# Substitutions in a minibinder against Enhancer of rudimentary homolog

The binder covered a surface of Enhancer of rudimentary homolog built mostly from β-strands, where aliphatic and aromatic side chains lay alongside a few charged ones. Every structure and outcome here came from computation, with nothing measured at the bench.

Target sequence: MSHTVLLIQPSPMPQSRTWLDYETLNACLRDVCKMFEVHLKNQNARSTPLTYDVHQLFNFIDRLGDLSCFVWDADMAMYAPHNKQWIKEQIYVFLRGQVADSLLRTKH

Starting minibinder, 65 residues: MLYFTPEQVKEAIDILWKWLDTEDFIKKVKKLSKEKGVSETDAMNLYKKEFKEYLKENGLDVKEV

Predicted complex (target, then binder):
């Protein structure tokens, strides 16, 4: 479990900067996906279930003014910083991990 | 990599954002954009020695591993 502080700048304007914290890295990654899903709903004003591929999500992330995070490192008992590319890689791992869990493996 | 204690992390965010808005830093990012397209967060990773010194000037002495 890794407490995570997300730094986000949604637009090119520095005034849009904010930070959020999460109990776990996975909760943070899920919320980034939800931000994209809200963005898609705003563009496509339909009531049907939303579908997308990961390529669309990564393009959304690349268009943010900035994205980074601090993740709790239990071995060091300190927070480590990570950039946008690392976050994209963790989202990919997170999505693959959901498939692996469905194969009745030990969770975590 | 620069590591932050729980007491340091929120102050470090404020200092990071101040650092990213400095005129000297903006000039450095513009010079590198031709080469790699540096984002503000990538600057933290690419310029970690400079950022560590800036943190210290602003009262925050962080651990580097």
């Amino acid at each position: 479990m890794s407490h995570t502080v997300l730094l986000i700048q949604p637009s090119p304007m520095p005034q849009s900067r904010t930070w959020l914290d999460y109990e776990t890295l996975n909760a943070c990654l899920r919320d980034v996906c939800k931000m994209f899903e809200v963005h898609l709903k705003n563009q496509n004003a339909r009531s049907t279930p939303l579908t997308y591929d990961v390529h669309q999500l990564f393009n959304f992330i690349d268009r943010l003014g900035d994205l980074s995070c601090f993740v709790w490192d239990a071995d060091m008992a300190m927070y480590a910083p990570h950039n946008k590319q690392w976050i994209k890689e963790q989202i990919y791992v997170f999505l693959r991990g959901q498939v692996a869990d469905s194969l009745l493996r030990t969770k975590h | 990599m620069l590591y932050f204690t729980p007491e340091q992390v929120k102050e470090a965010i404020d200092i990071l954002w101040k650092w990213l808005d400095t005129e000297d830093f903006i000039k450095k990012v513009k010079k590198l954009s031709k080469e790699k397209g540096v984002s503000e967060t990538d600057a933290m990773n690419l310029y970690k020695k400079e950022f560590k010194e800036y943190l210290k000037e602003n009262g925050l002495d962080v651990k580097e591993v």

The binder's first helix lay across target Leu7, Trp19, Phe70 and Tyr79. Its terminal loops met the region around target Met78, and its third helix reached target Arg17 and Asp66. Each mutant was made from, and compared with, the best design so far, called the working design.

## 1. Met1 and Glu40

Binder methionine 1 was changed to tryptophan and glutamate 40 to arginine. Met1 had rested on target Pro81, while Glu40 had formed a salt bridge with target Arg17, close to the like charge of Asp66. The result was a predicted loss, and the mutant could not be placed reliably. Repulsion from target Arg17 or the tryptophan's bulk may have contributed.

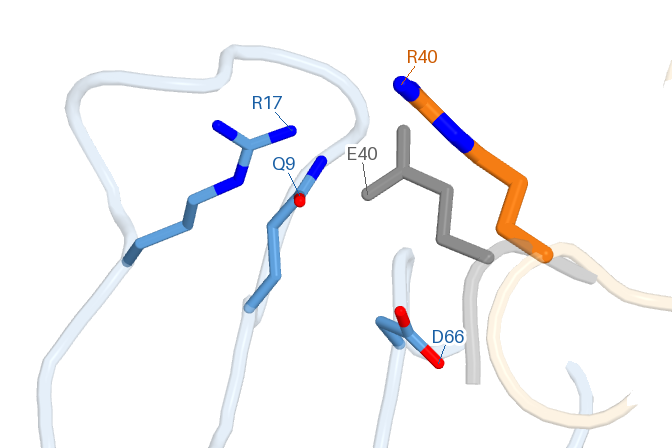
Binder glutamate 40 (gray) to arginine (orange), with target Gln9, Arg17 and Asp66 in blue. Here and below, any dashes link polar atoms that lie close in one sampled model; the text follows the consensus of the predictions, so the two can differ.

## 2. Leu2 and Asp21

This mutant changed leucine 2 to methionine and aspartate 21 to tryptophan. Leu2 had grazed target Tyr79 and Pro81, and binder Asp21 had paired with target Arg17. A large predicted loss followed, with no dependable binding arrangement. Removal of the salt bridge was a plausible cause, though it was not isolated.

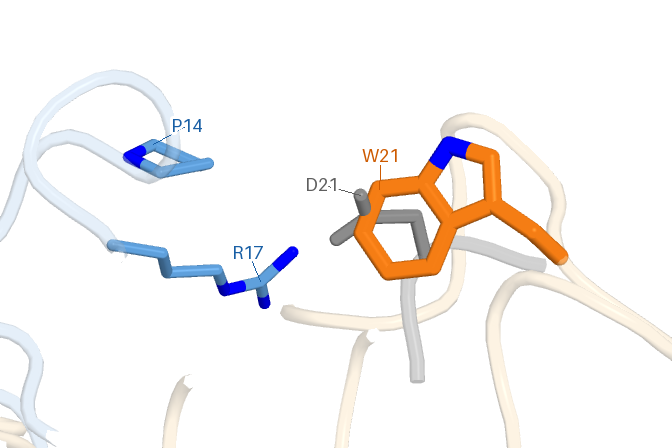
Binder aspartate 21 to tryptophan, overlaid on the earlier pose near target Pro14 and Arg17.

## 3. Thr41 and Asp42

Threonine 41 went to serine and aspartate 42 to glutamate. Thr41 had hydrogen-bonded to target Asp66 and touched Ser68, while Asp42 had hydrogen-bonded to target Asn83. The pair produced a large predicted loss. The mutant's placement was uncertain, so contacts could not explain why such conservative substitutions cost so much.

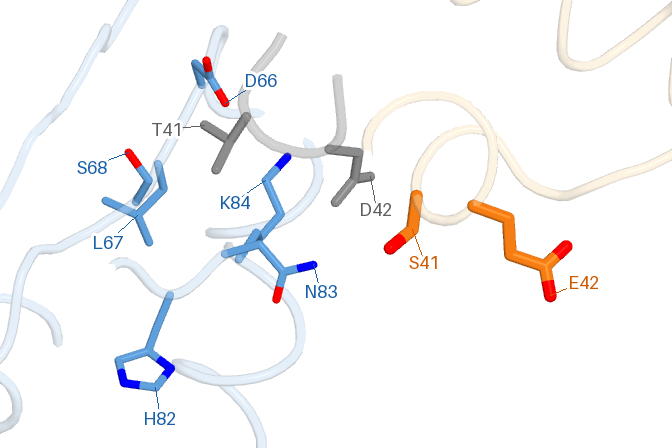
Binder threonine 41 to serine and aspartate 42 to glutamate, overlaid on the earlier pose near target Asp66, Ser68 and Asn83.

## 4. Tyr3 and Trp17

The substitutions were tyrosine 3 to threonine and tryptophan 17 to isoleucine. Tyr3 had lain against target Asp73, Met76, Met78 and Ala80, and Trp17 against target Leu7, Arg17, Thr18 and Trp19. The predicted loss was large, and no trustworthy pose emerged. Removing two aromatic rings at once may have sacrificed too much packing.

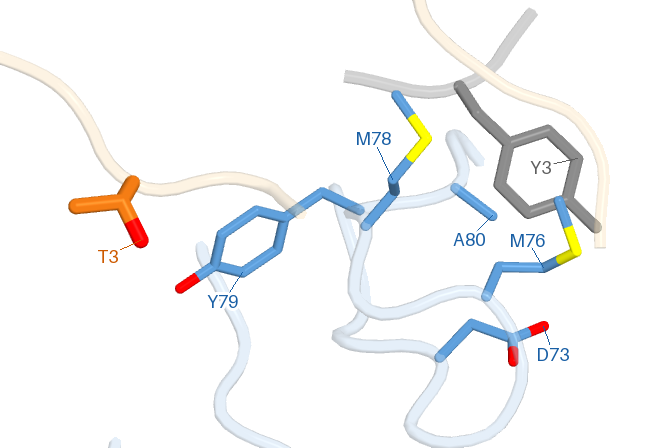
Binder tyrosine 3 to threonine, overlaid on the earlier pose near target Asp73, Met76, Met78 and Ala80.

## 5. Trp17 and Asp21

Tryptophan 17 was changed to phenylalanine and aspartate 21 to asparagine. Both original residues had contacted target Arg17, one by packing and the other by charge pairing. This brought a large predicted loss and left the complex unresolved. Neutral asparagine cannot form a salt bridge, so the explanation suggested for mutant 2 could also have applied here.

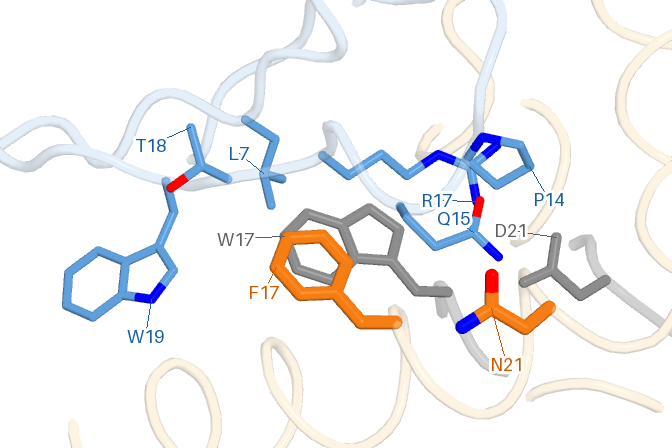
Binder tryptophan 17 to phenylalanine and aspartate 21 to asparagine, with target Leu7, Arg17, Thr18 and Trp19.

## 6. Asp24 and Lys52

Aspartate 24 went to glycine in the second helix, and lysine 52 to isoleucine in the fourth. Neither had made consistent contact with the target. The mutant showed a large predicted loss and had no reliable placement. Interface contacts offered no explanation, although glycine in a helix might have loosened the binder's fold.

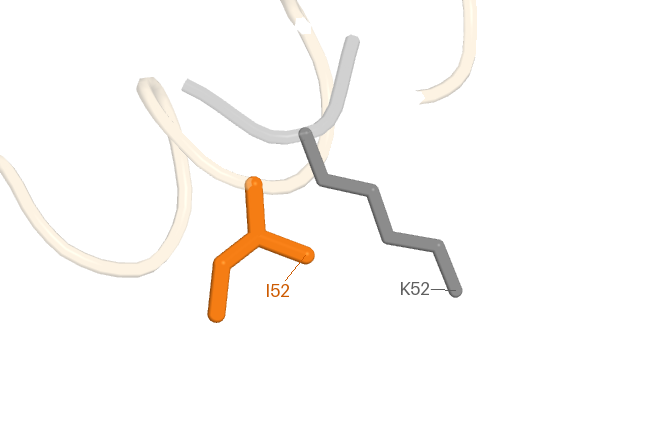
Binder lysine 52 to isoleucine, overlaid on the earlier pose with no target residue close enough to draw.

## 7. Lys10 and Ile13

In the first helix, lysine 10 was changed to isoleucine and isoleucine 13 to leucine. Both had touched target Trp19, and Ile13 had also reached target Leu7 and Phe70. A large predicted loss resulted, without a credible pose. Leucine's different branching may have fitted this patch poorly, but the change at position 10 could equally have been responsible.

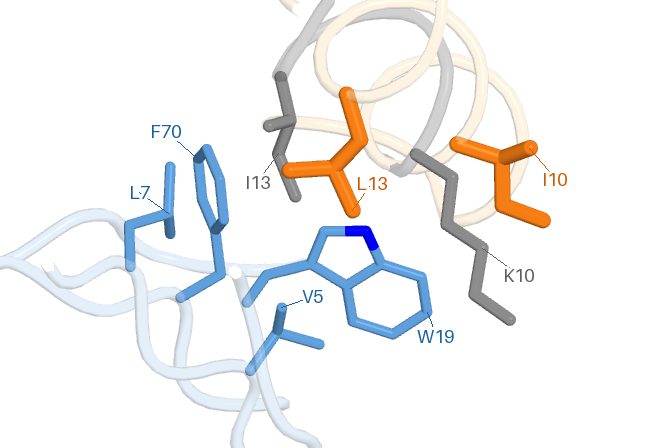
Binder isoleucine 13 to leucine and lysine 10 to isoleucine, with target Val5, Leu7, Trp19 and Phe70.

## 8. Tyr3 and Trp17

This mutant combined tyrosine 3 to arginine with tryptophan 17 to phenylalanine. Tyr3 had leaned on target Met76 and Met78, and Trp17 on the patch around target Leu7. The outcome was a large predicted loss, leaving the starting sequence as the working design. No dependable contacts emerged, but arginine's charge may have suited the target's methionines poorly.

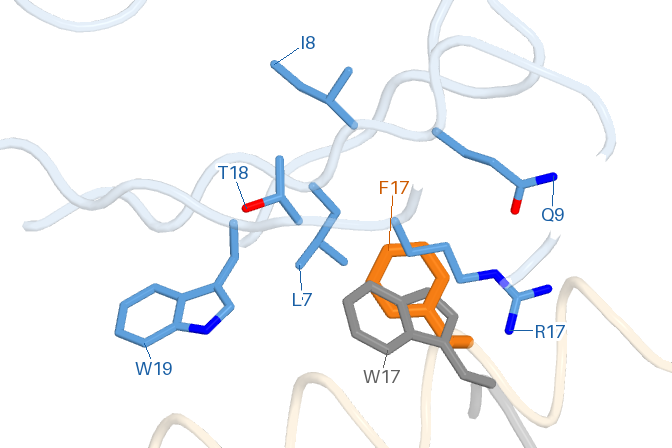
Binder tryptophan 17 to phenylalanine, with target Leu7, Arg17, Thr18 and Trp19.

## 9. Trp17 and Glu40

Tryptophan 17 went to phenylalanine and glutamate 40 to phenylalanine. Trp17 had covered target Leu7 and Arg17 through Trp19, while Glu40 had paired with target Arg17 near Asp66. The pair gave a large predicted gain and entered the working design.

Phe17 kept target Leu7, Arg17 and Thr18 but left Trp19. Phe40 nestled against target Leu7, Ile8, Arg17 and Asp66, with a backbone hydrogen bond to Asp66. Binder Val9 gained contact with target Val5, while hydrogen bonds from Thr41 to target Asp66 and from Asp42 to target Asn83 disappeared. Because Phe17 had also appeared in two losing mutants, Phe40 was the likelier source of the gain, perhaps by adding nonpolar packing and removing repulsion.

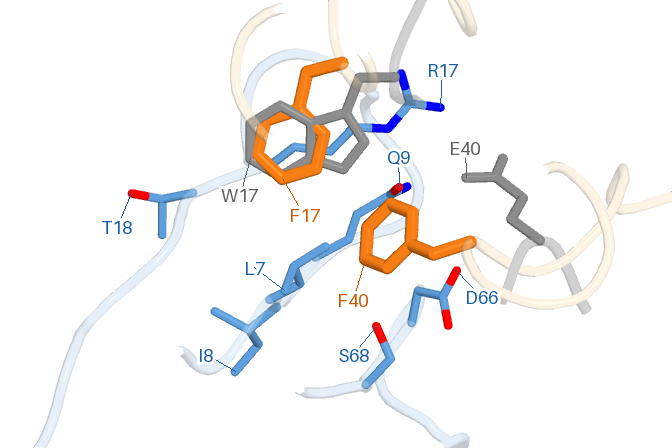
Binder tryptophan 17 and glutamate 40, each to phenylalanine, with target Leu7, Ile8, Arg17 and Asp66.

## 10. Tyr3 and Gly37

Tyrosine 3 was changed to isoleucine and glycine 37 to lysine. Tyr3 had contacted target Met76, Met78, Ala80 and Pro81, whereas Gly37 had no regular partner. A predicted gain carried both substitutions forward. Ile3 touched only target Met78, Lys37 made no lasting contact, and binder Val65 left target Met76. These contacts did not explain the improvement.

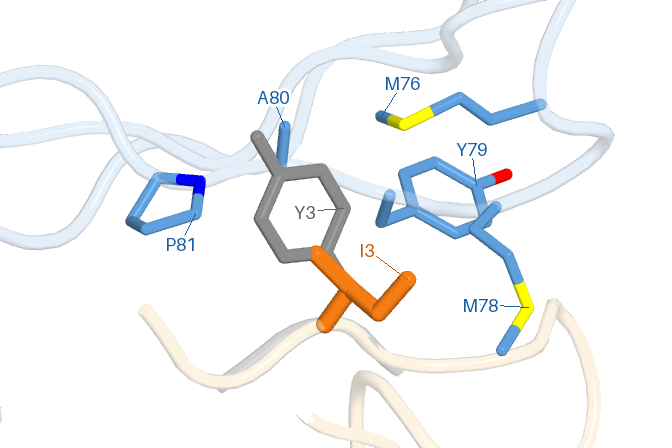
Binder tyrosine 3 to isoleucine, with target Met76, Met78, Ala80 and Pro81.

## 11. Val9 and Asp14

The substitutions were valine 9 to isoleucine and aspartate 14 to glutamate. Val9 had sat against target Val5, Phe70 and Tyr79, and Asp14 had hydrogen-bonded to target Trp19. This mutant yielded a predicted gain and became the working design. Both new residues kept the same partners, although binder Phe4 lost its backbone hydrogen bond with target Tyr79. Isoleucine may have filled the hydrophobic patch better, or glutamate may have reached its partner more easily.

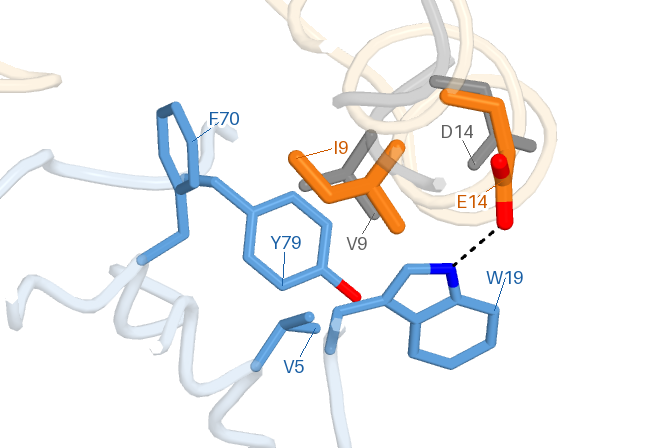
Binder valine 9 to isoleucine and aspartate 14 to glutamate, with target Val5, Trp19, Phe70 and Tyr79.

## 12. Ile9 and Phe40

Isoleucine 9 went back to valine and phenylalanine 40 to glutamate. Ile9 had touched target Val5, Phe70 and Tyr79, and Phe40 had spanned target Leu7, Ile8, Arg17, Asp66 and Ser68. The reversal caused a large predicted loss. Val9 lost target Val5, while Glu40 regained the salt bridge to target Arg17 but lost Ile8 and sat near the negative Asp66. The charge pair apparently did not offset that repulsion and the reduced packing.

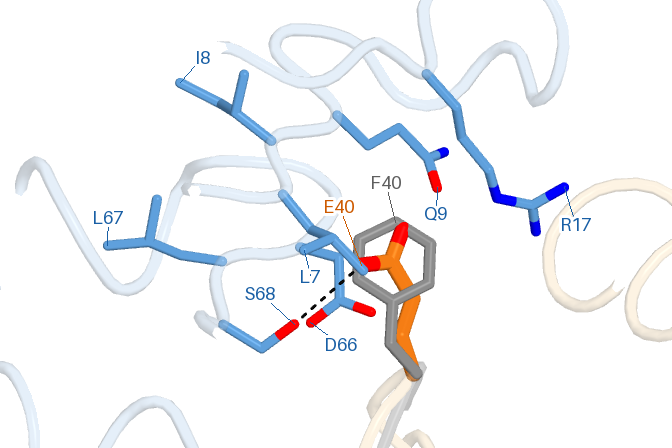
Binder phenylalanine 40 to glutamate, with target Leu7, Ile8, Arg17, Asp66 and Ser68.

## 13. Ile9 and Phe40

Isoleucine 9 was changed to alanine and phenylalanine 40 to leucine. They had occupied the patches around target Phe70 and Leu7, respectively. The predicted loss was large. Ala9 retained only target Tyr79, and Leu40 only target Leu7 and Asp66. Both remained nonpolar, which suggested that size and shape mattered at one or both positions.

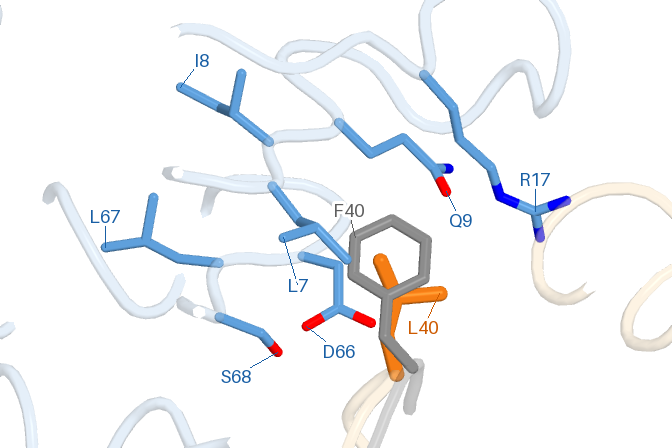
Binder phenylalanine 40 to leucine, with target Leu7, Ile8, Arg17 and Asp66.

## 14. Val38 and Phe40

This mutant paired valine 38 to arginine with phenylalanine 40 to leucine. Val38 had only brushed target Asp66, while Phe40 had filled the neighboring patch around target Leu7 and Arg17. A large predicted loss ensued. The binder shifted, placing Arg38 on target Trp72 and Tyr79, and Leu40 on target Phe70 and Tyr79. Losing the ring may have freed the third helix, though the arginine could also have driven the move.

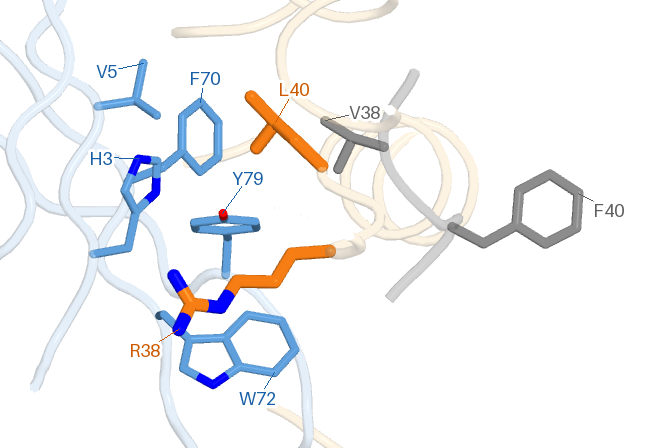
Binder phenylalanine 40 to leucine and valine 38 to arginine, with the old binder overlaid on the new pose near target Phe70, Trp72 and Tyr79.

## 15. Met1 and Ser39

Methionine 1 went to arginine and serine 39 to threonine. Met1 had rested on target Met78 and Pro81, and Ser39 had skimmed target Asp66. The prediction was essentially unchanged, and neither substitution was kept. Arg1 retained only target Met78, while Thr39 remained a marginal contact, suggesting some tolerance at both positions.

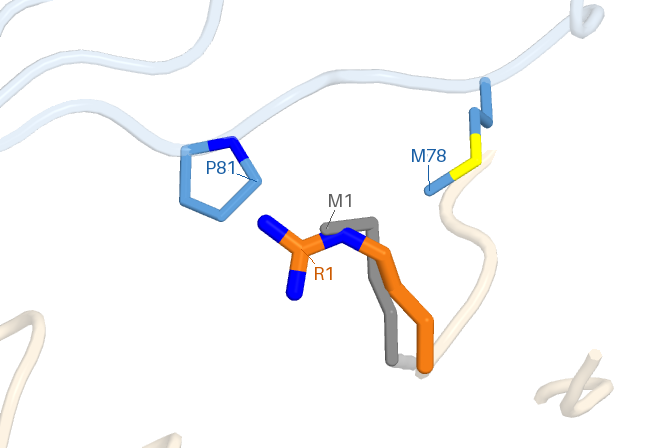
Binder methionine 1 to arginine, with target Met78 and Pro81.

## 16. Ile9 and Thr41

Isoleucine 9 was changed to alanine and threonine 41 to isoleucine. Ile9 had contacted target Val5, Phe70 and Tyr79, and Thr41 had touched target Asn83. Together they gave a large predicted loss. Ile41 spread across target Ser68, Pro81, His82 and Asn83, but Ala9 again lost target Val5 and Phe70. As in mutant 13, an underfilled patch at position 9 was a plausible cause.

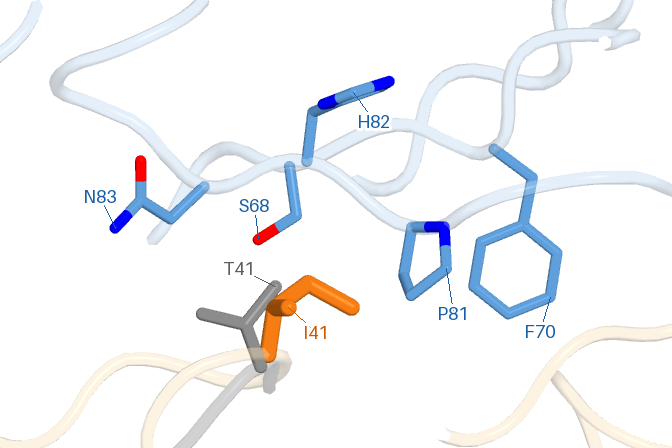
Binder threonine 41 to isoleucine, with target Ser68, Pro81, His82 and Asn83.

## The final design and what the target favored

Mutant 11 was the best overall, a large predicted gain over the start, with a confidently modelled interface. It carried the new residues Ile3, Ile9, Glu14, Phe17, Lys37 and Phe40.

Final sequence: MLIFTPEQIKEAIEILFKWLDTEDFIKKVKKLSKEKKVSFTDAMNLYKKEFKEYLKENGLDVKEV

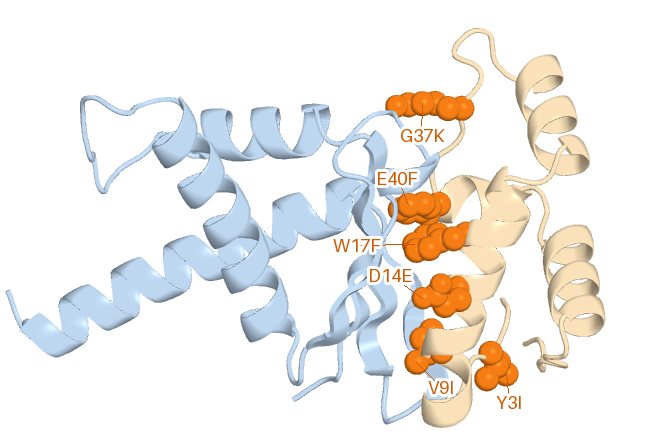
The final complex, with the target pale blue, the binder pale orange and side chains that differ from the start as orange spheres.

The predictions favored substantial nonpolar side chains across the target's strands: binder Ile9 and Ile13 against target Val5 and Phe70, and binder Phe17 and Phe40 against target Leu7 and Arg17. Polar contacts bordered this core, joining binder Asp21 to target Arg17, binder Lys10 to target Asp21, and binder Glu14 to target Trp19.

Because substitutions came in pairs, preferences at single positions remained inferences. The best supported were an aromatic ring at binder position 40, an isoleucine-sized side chain at 9 and a retained negative charge at 21. The predictions disfavored designs that shrank position 9 to alanine, put leucine or a charged residue at 40, or removed the acid at 21.